Biochemist: The target is a UspA domain-containing protein from a Thermoprotei archaeon.

Target sequence: MEDREMEEIQEKIIVYIDGSESSWRAFDRALNHARRSKGKLYAIYVVDADFLSGISSSQRADVERDLTRAGASILNEAERKASSIGIGLIKVLRKGSIQGEILKLASEIKADYIYVAPKPKPSIVRRLLFGSLSDAIIKKAPCPVVIVK

Starting minibinder: MSAASRRMIGAFVREYAYLLSFARRHGDPDPVVKVIQIGDDEYYLVVIAHQVFRGEPDEIILIMKVNAEELREALRLVRAAQ

In silico complex, binder last:
């Protein structure tokens, strides 16, 4: 009862990380947000099923295992960073479409914010505002999205 | 307006207020508020802040998708926070 009440009152913040420099900037901003609001921080890494579908069937299992191990390492680093300033991090490792797993988590936990870094957009694709991942998320997110450039 | 909508608007306005306060404390420009219509009853409400974080300039974009009723309420609260 008490834990469920605290969870519903406490801000819940998702940050997507993929190990890139831009994703770490988004993480640092989300971590600062969790610290100042005493919020609950969820860091999500997604083993990209679309990428895996392009890998030969004979190599797919090995590549998936390698990506899962890399994702776990990235999430452990995120946890160490959060712990160094007294913030508990919830590590989330998913497999699926990146935007789909992020949105699914947001709905599951009733997230208050989603932090992402933009992906570069091709100059010819002028309908994209912030890159393919960010644009897909803002269309369906149940909460505000924070894009950290 | 639904409870979910009020929660989403509340979260948006809280973060806007933080970004505004941060900008004023650090001598950065006030965040810019923009509205982009994407359909008959579909809008993006956008806040753009340019702030120095850890010695590097960052662009922070706070955004949510809203209908006209949600937009009017969110804008009212954004103005009140200024």
């Amino acid at each position: 009862m008490e834990d469920r009440e605290m969870e519903e009152i406490q801000e819940k913040i998702i940050v997507y990380i993929d190990g890139s420099e831009s994703s770490w900037r988004a993480f640092d901003r989300a971590l600062n947000h969790a610290r100042r609001s005493k919020g609950k921080l969820y860091a999500i890494y997604v083993v990209d099923a679309d990428f895996l579908s392009g890998i030969s069937s004979s190599q797919r299992a090995d590549v998936e295992r390698d990506l899962t191990r890399a994702g776990a390492s990235i999430l452990n680093e995120a946890e160490r960073k959060a712990s160094s300033i007294g913030i508990g991090l919830i590590k989330v490792l998913r497999k699926g479409s990146i935007q789909g797993e992020i949105l699914k988590l947001a709905s599951e936990i009733k997230a208050d914010y989603i932090y992402v870094a933009p992906k570069p957009k091709p100059s010819i694709v002028r309908r994209l505002l912030f890159g393919s991942l960010s644009d897909a998320i803002i269309k369906k997110a149940p909460c505000p999205v924070v894009i950290v450039k | 307006m639904s409870a979910a909508s009020r929660r989403m608007i509340g979260a948006f306005v809280r973060e806007y207020a933080y970004l505004l306060s941060f900008a004023r404390r650090h001598g950065d420009p006030d965040p810019v508020v923009k509205v982009i219509q994407i359909g008959d009853d579909e809008y993006y409400l956008v806040v753009i802040a340019h702030q120095v974080f850890r010695g590097e300039p960052d662009e922070i974009i706070l955004i949510m998708k809203v209908n006209a009723e949600e937009l009017r309420e969110a804008l009212r609260l954004v103005r009140a926070a200024q």

Structural biologist: Every structure and binding outcome discussed here comes from computation, and none is measured.

Biochemist: The first mutant is I60F, in the binder's third strand, where isoleucine packs against target R29 and V148. What happens?

Structural biologist: Predicted binding is greatly reduced. Phenylalanine keeps R29 but loses V148, and the binder's first helix loses hydrogen bonds to target H33 and N32. The ring probably fits this space poorly.

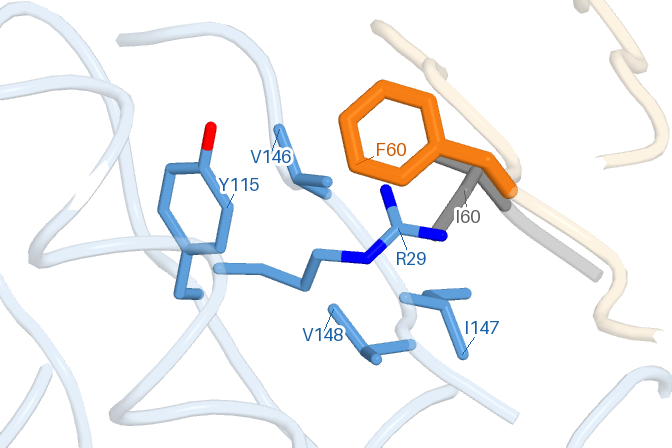
I60F near target R29 and V148, with the old side chain gray, the new one orange and target residues blue. Here and below, any dashes link polar atoms that lie close in one sampled model; the text goes by what most predictions agree on, which may be fewer bonds.

Biochemist: On the same strand, I63 contacts target F130, I138 and V145, and pairs with V145 through the backbone. What about I63V?

Structural biologist: It is superior by the score and becomes the baseline. Valine gives up packing on V145 but keeps the rest, while binder Y44 gains target F130 and binder K65 settles against target K139. A smaller side chain that still suits a strand may let its neighbors sit closer.

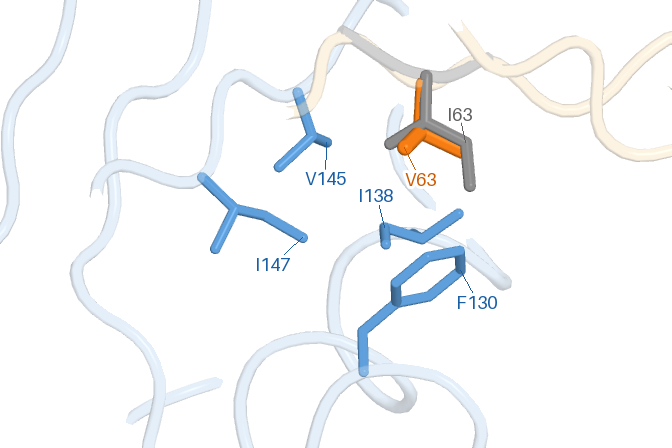
I63V with target F130, I138, V145 and I147.

Biochemist: In a binder loop, R54 only grazes target D28 in this baseline. How does R54W fare?

Structural biologist: Predicted binding is essentially unchanged, so the baseline stays. Tryptophan finds no lasting contact, and neighboring F53 loses target D28 and N32. This edge of the interface seems to contribute little.

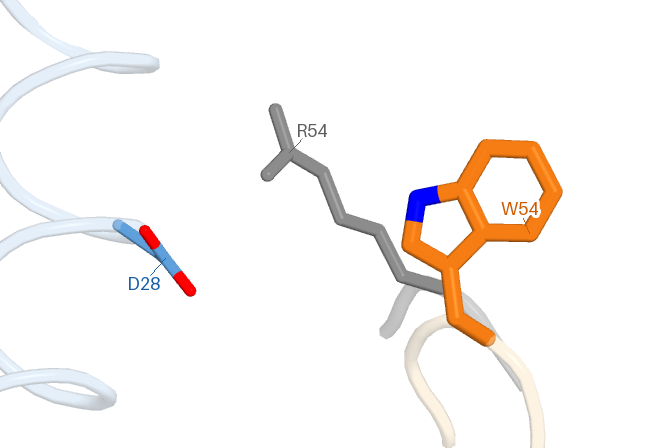
R54W beside target D28.

Biochemist: Y18, in the binder's first helix, hydrogen-bonds to target N32 and lies against R36. And Y18R?

Structural biologist: That mutant is far inferior by the score. Both contacts disappear, and the new arginine puts a positive charge near target R36. Repulsion likely compounds the lost packing.

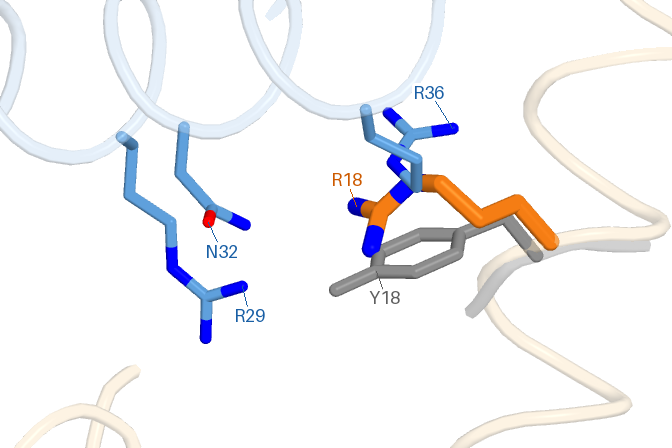
Y18R with target R29, N32 and R36.

Biochemist: F53, in the binder's second strand, rests on target D28, R29 and N32. What does F53D do?

Structural biologist: It leaves predicted binding about the same, and is not kept. Aspartate has no stable partner, though binder Q51 regains a hydrogen bond to target R29. The ring's packing appears dispensable, or that bond may compensate.

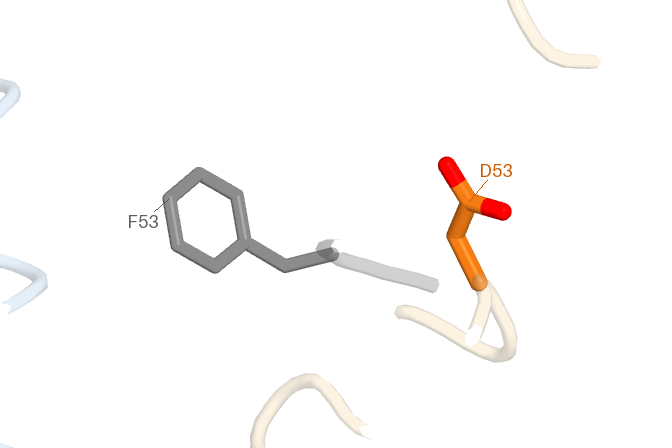
F53D, with the old binder laid onto the new pose and no target residue close enough to draw.

Biochemist: Back at binder R54 and its slight touch on target D28, what about R54T?

Structural biologist: The score puts it level with the baseline, which stays. Threonine makes no steady contact, and the bond from binder Q51 to target R29 reappears. With large and small replacements tolerated, position 54 looks permissive.

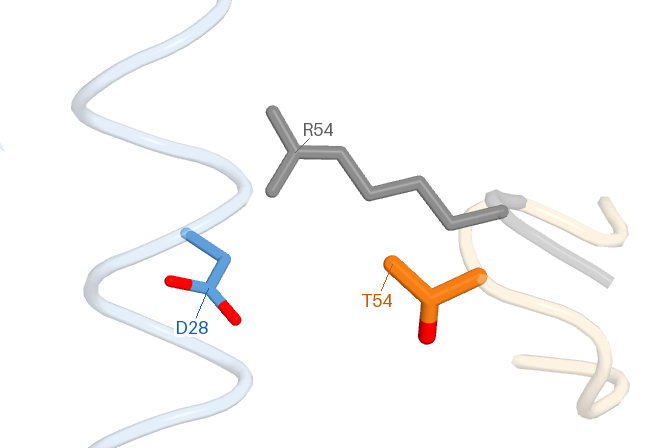
R54T beside target D28.

Biochemist: One mutant combines E15K and L62I. Helical E15 hydrogen-bonds to target H33, forms a salt bridge with R36 and packs on Y113. L62, in the third strand, just brushes target P144, V145 and V146. What is predicted?

Structural biologist: Binding is predicted to be sharply reduced, and no reliable bound arrangement emerges. Lysine facing target R36 would turn attraction into repulsion, a plausible cause, but the two replacements are not separated.

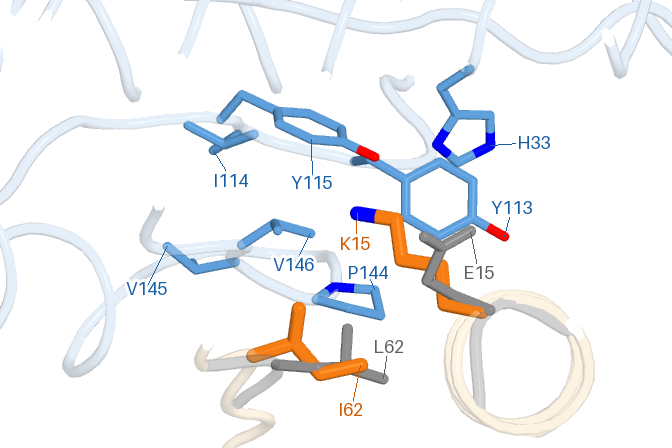
E15K and L62I laid onto the earlier design's pose, with target H33, Y113, P144, V145 and V146.

Biochemist: How about H50R with Q51E, in the binder's second strand? H50 has no regular contact, and Q51 only skims target R29.

Structural biologist: Predicted binding is improved, and both replacements enter the baseline. E51 forms a salt bridge with target R29, while R50 stays out of contact. The new charge pair is the likelier explanation, though this mutant cannot apportion credit.

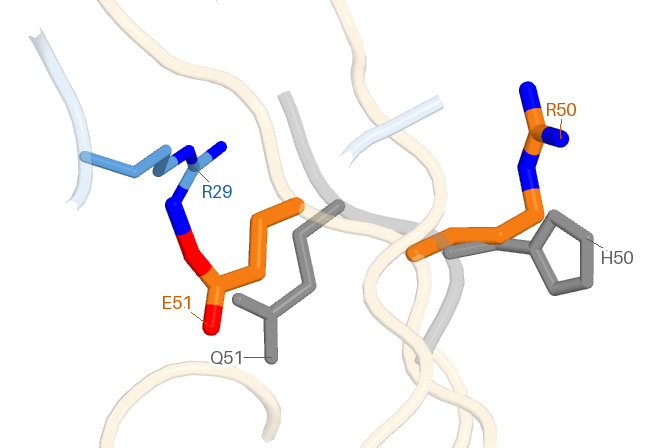
Q51E and H50R with target R29.

Biochemist: With binder E51 now bridging to target R29, what follows from E51K?

Structural biologist: The mutant is much inferior by the score, and the binder cannot be placed with confidence. Lysine removes the salt bridge and would presumably repel R29, which suggests that charge matters here.

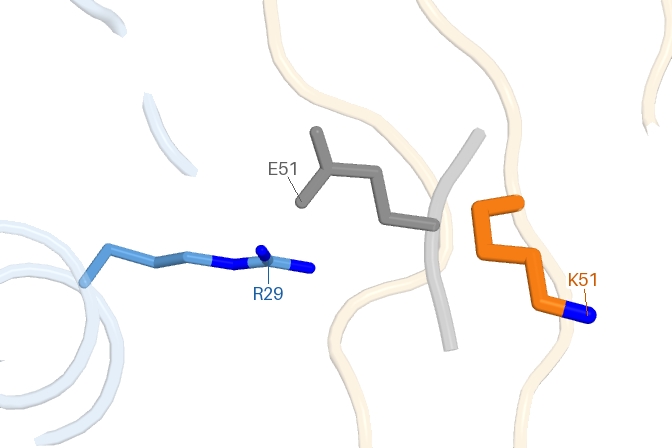
E51K with target R29.

Biochemist: D58, in the binder's third strand, also forms a salt bridge with target R29. And D58E?

Structural biologist: This one is superior by the score and is carried forward. Glutamate makes the same salt bridge. Its extra length may ease the geometry, but the contacts alone don't explain the gain.

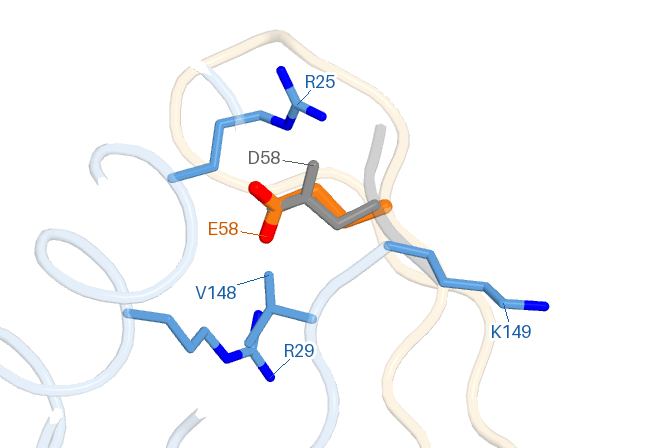
D58E with target R25, R29, V148 and K149.

Biochemist: Take R7L with R54Y. In the first helix, R7 forms a salt bridge with target D112, although it lies near the like-charged K12. In this baseline, binder R54 bridges to target D28.

Structural biologist: Predicted binding is heavily reduced. L7 has no steady contact, Y54 merely packs on D28, and binder V63 trades target F130 for V145. Earlier tolerance at position 54 makes the lost D112 bridge the main suspect, but neither replacement is tested alone.

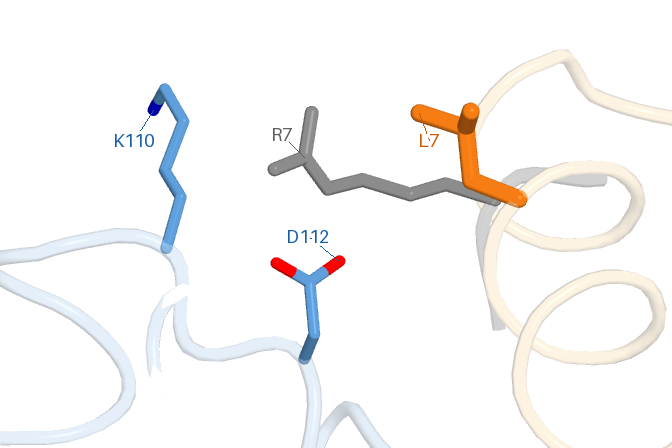
R7L with target K110 and D112.

Biochemist: What about Y44D plus K65Q? Y44, in the second strand, packs on target F130 and I138. K65, in the third, lies against target K139 and hydrogen-bonds to its backbone.

Structural biologist: By the score, the pair is far inferior. D44 gains a salt bridge with target R126 but abandons the hydrophobic patch, Q65 makes only glancing contacts, and binder V63 again slips off target F130. The new charge pair seemingly cannot make up for those losses.

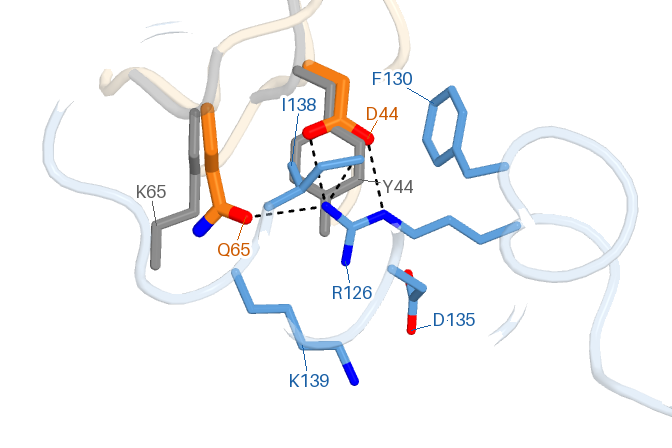
Y44D and K65Q with target R126, F130, I138 and K139.

Biochemist: Binder E58 has its salt bridge to target R29. How does E58Q compare?

Structural biologist: Predicted binding is roughly unchanged, and glutamate is retained. Glutamine packs against R29 without the charge pairing. Since both glutamate and glutamine are longer than aspartate, reach may count for more than charge here.

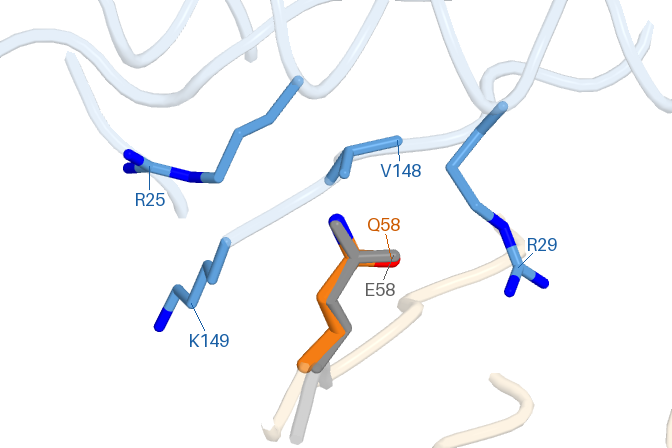
E58Q with target R25, R29, V148 and K149.

Biochemist: Another mutant pairs Y44D with I60N. Binder Y44 covers target F130 and I138, and binder I60 sits on target R29 and V148.

Structural biologist: There is a large reduction in predicted binding. D44 again pairs with target R126, N60 hardly reaches its neighbors, and binder F53 loses its packing. Both replacements put polar groups where hydrophobic packing was, so either could be responsible.

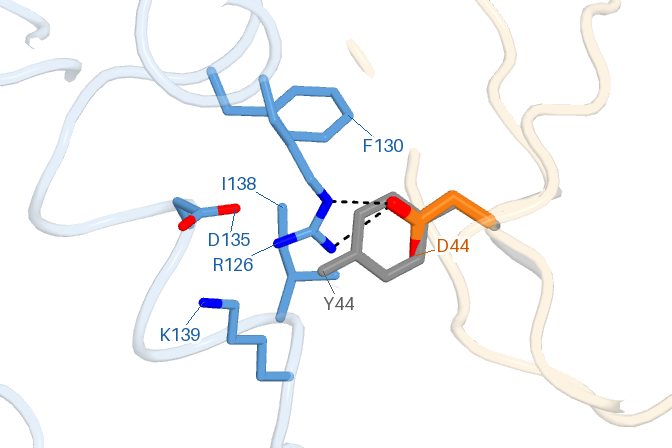
Y44D with target R126, F130, D135, I138 and K139.

Biochemist: And E51L, at the binder glutamate that bridges to target R29?

Structural biologist: It is inferior by the score, by a wide margin. Leucine makes no lasting contact, and binder F53 loses target D28. Even an uncharged replacement is costly, so the salt bridge itself appears valuable.

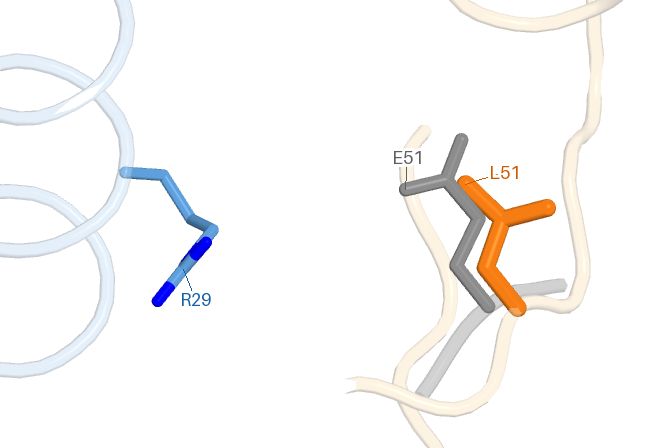
E51L with target R29.

Biochemist: Consider F12Y with I60M. Binder F12, in the first helix, packs on target P144, and I60 on target R29 and V148.

Structural biologist: Predicted binding is strongly reduced, with no dependable pose to inspect. The added hydroxyl or the longer, unbranched methionine might disturb a close fit, but the cause is unresolved.

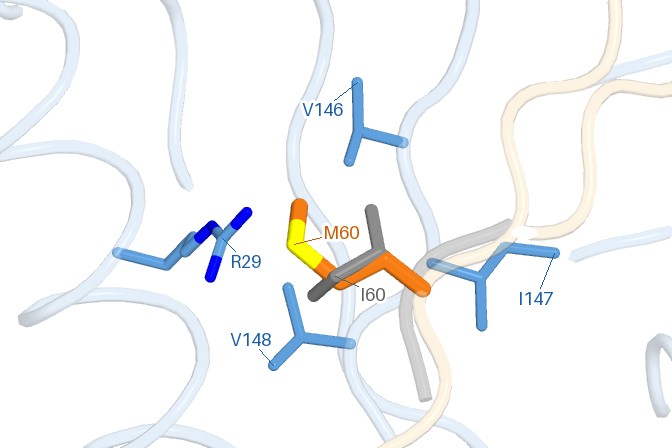
I60M laid onto the earlier design's pose, with target R29, V146, I147 and V148.

Biochemist: What of F53Y with E59L? Binder F53 touches target D28, R29 and N32. E59, in the third strand, meets target K149 through a backbone hydrogen bond, packing and a salt bridge.

Structural biologist: The score shows no real difference, and the baseline stands. Y53 keeps only D28. L59 loses the salt bridge but preserves the packing and backbone bond, suggesting that strand pairing matters more than charge there.

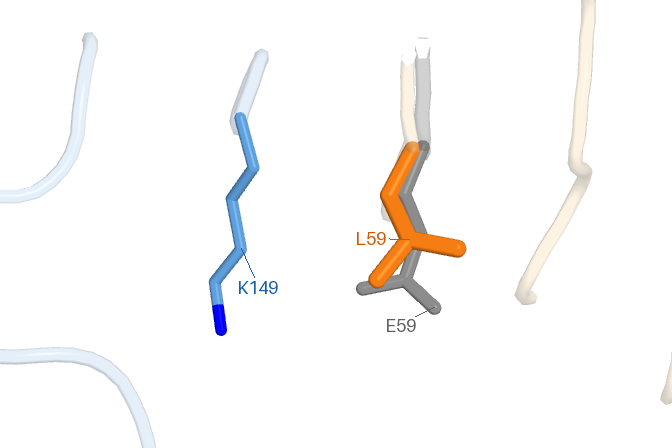
E59L with target K149.

Biochemist: Binder K65 packs on target K139 and bonds to its backbone. What does K65Q do alone?

Structural biologist: Predicted binding is about unchanged, so lysine stays. Glutamine keeps the packing without the hydrogen bond, and binder V46 picks up target F130. That tolerance points to Y44D as the main liability in the earlier Y44D and K65Q mutant.

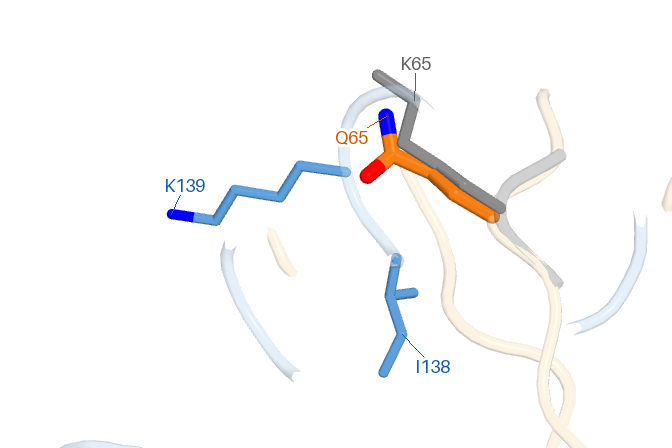
K65Q with target I138 and K139.

Biochemist: Which design is best overall?

Structural biologist: The baseline carrying H50R, Q51E, D58E and I63V. It is far superior to the start by the score, and its interface is predicted with confidence.

Final sequence: MSAASRRMIGAFVREYAYLLSFARRHGDPDPVVKVIQIGDDEYYLVVIAREVFRGEPEEIILVMKVNAEELREALRLVRAAQ

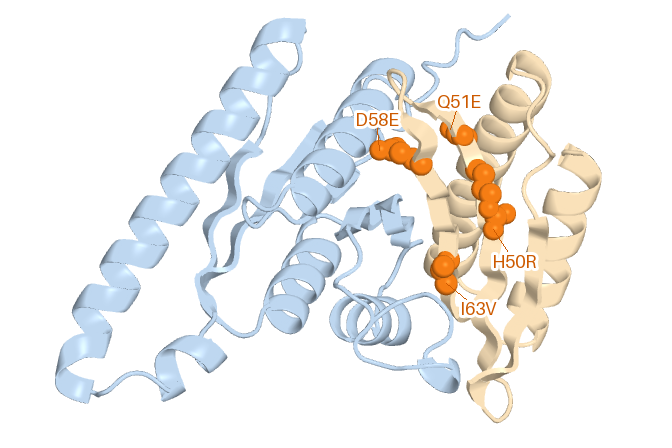
The whole final complex, with the target pale blue, the binder pale orange and side chains that differ from the start as orange spheres.

Biochemist: So what does this target want from a binder?

Structural biologist: The predictions favor a strand running along the target's last strand, with binder positions 59, 61 and 63 bonding to the backbones of K149, I147 and V145. They favor closely fitted hydrophobic side chains around it: isoleucine at 60 against target V148, and valine at 63 with tyrosine at 44 over target F130 and I138. Target R29 is best met by glutamate at 51 and a long polar side chain, glutamate or glutamine, at 58.

On the binder's helix, they favor Y18 against target R36. Keeping E15 paired with R36, R7 with target D112 and F12 on target P144 looks prudent, though these change only in combinations. Binder positions 53, 54, 59 and 65 tolerate some variation. The things to avoid are positive charges facing target R29 or R36, a bulky ring at 60, and an acid in place of the hydrophobic cover at 44.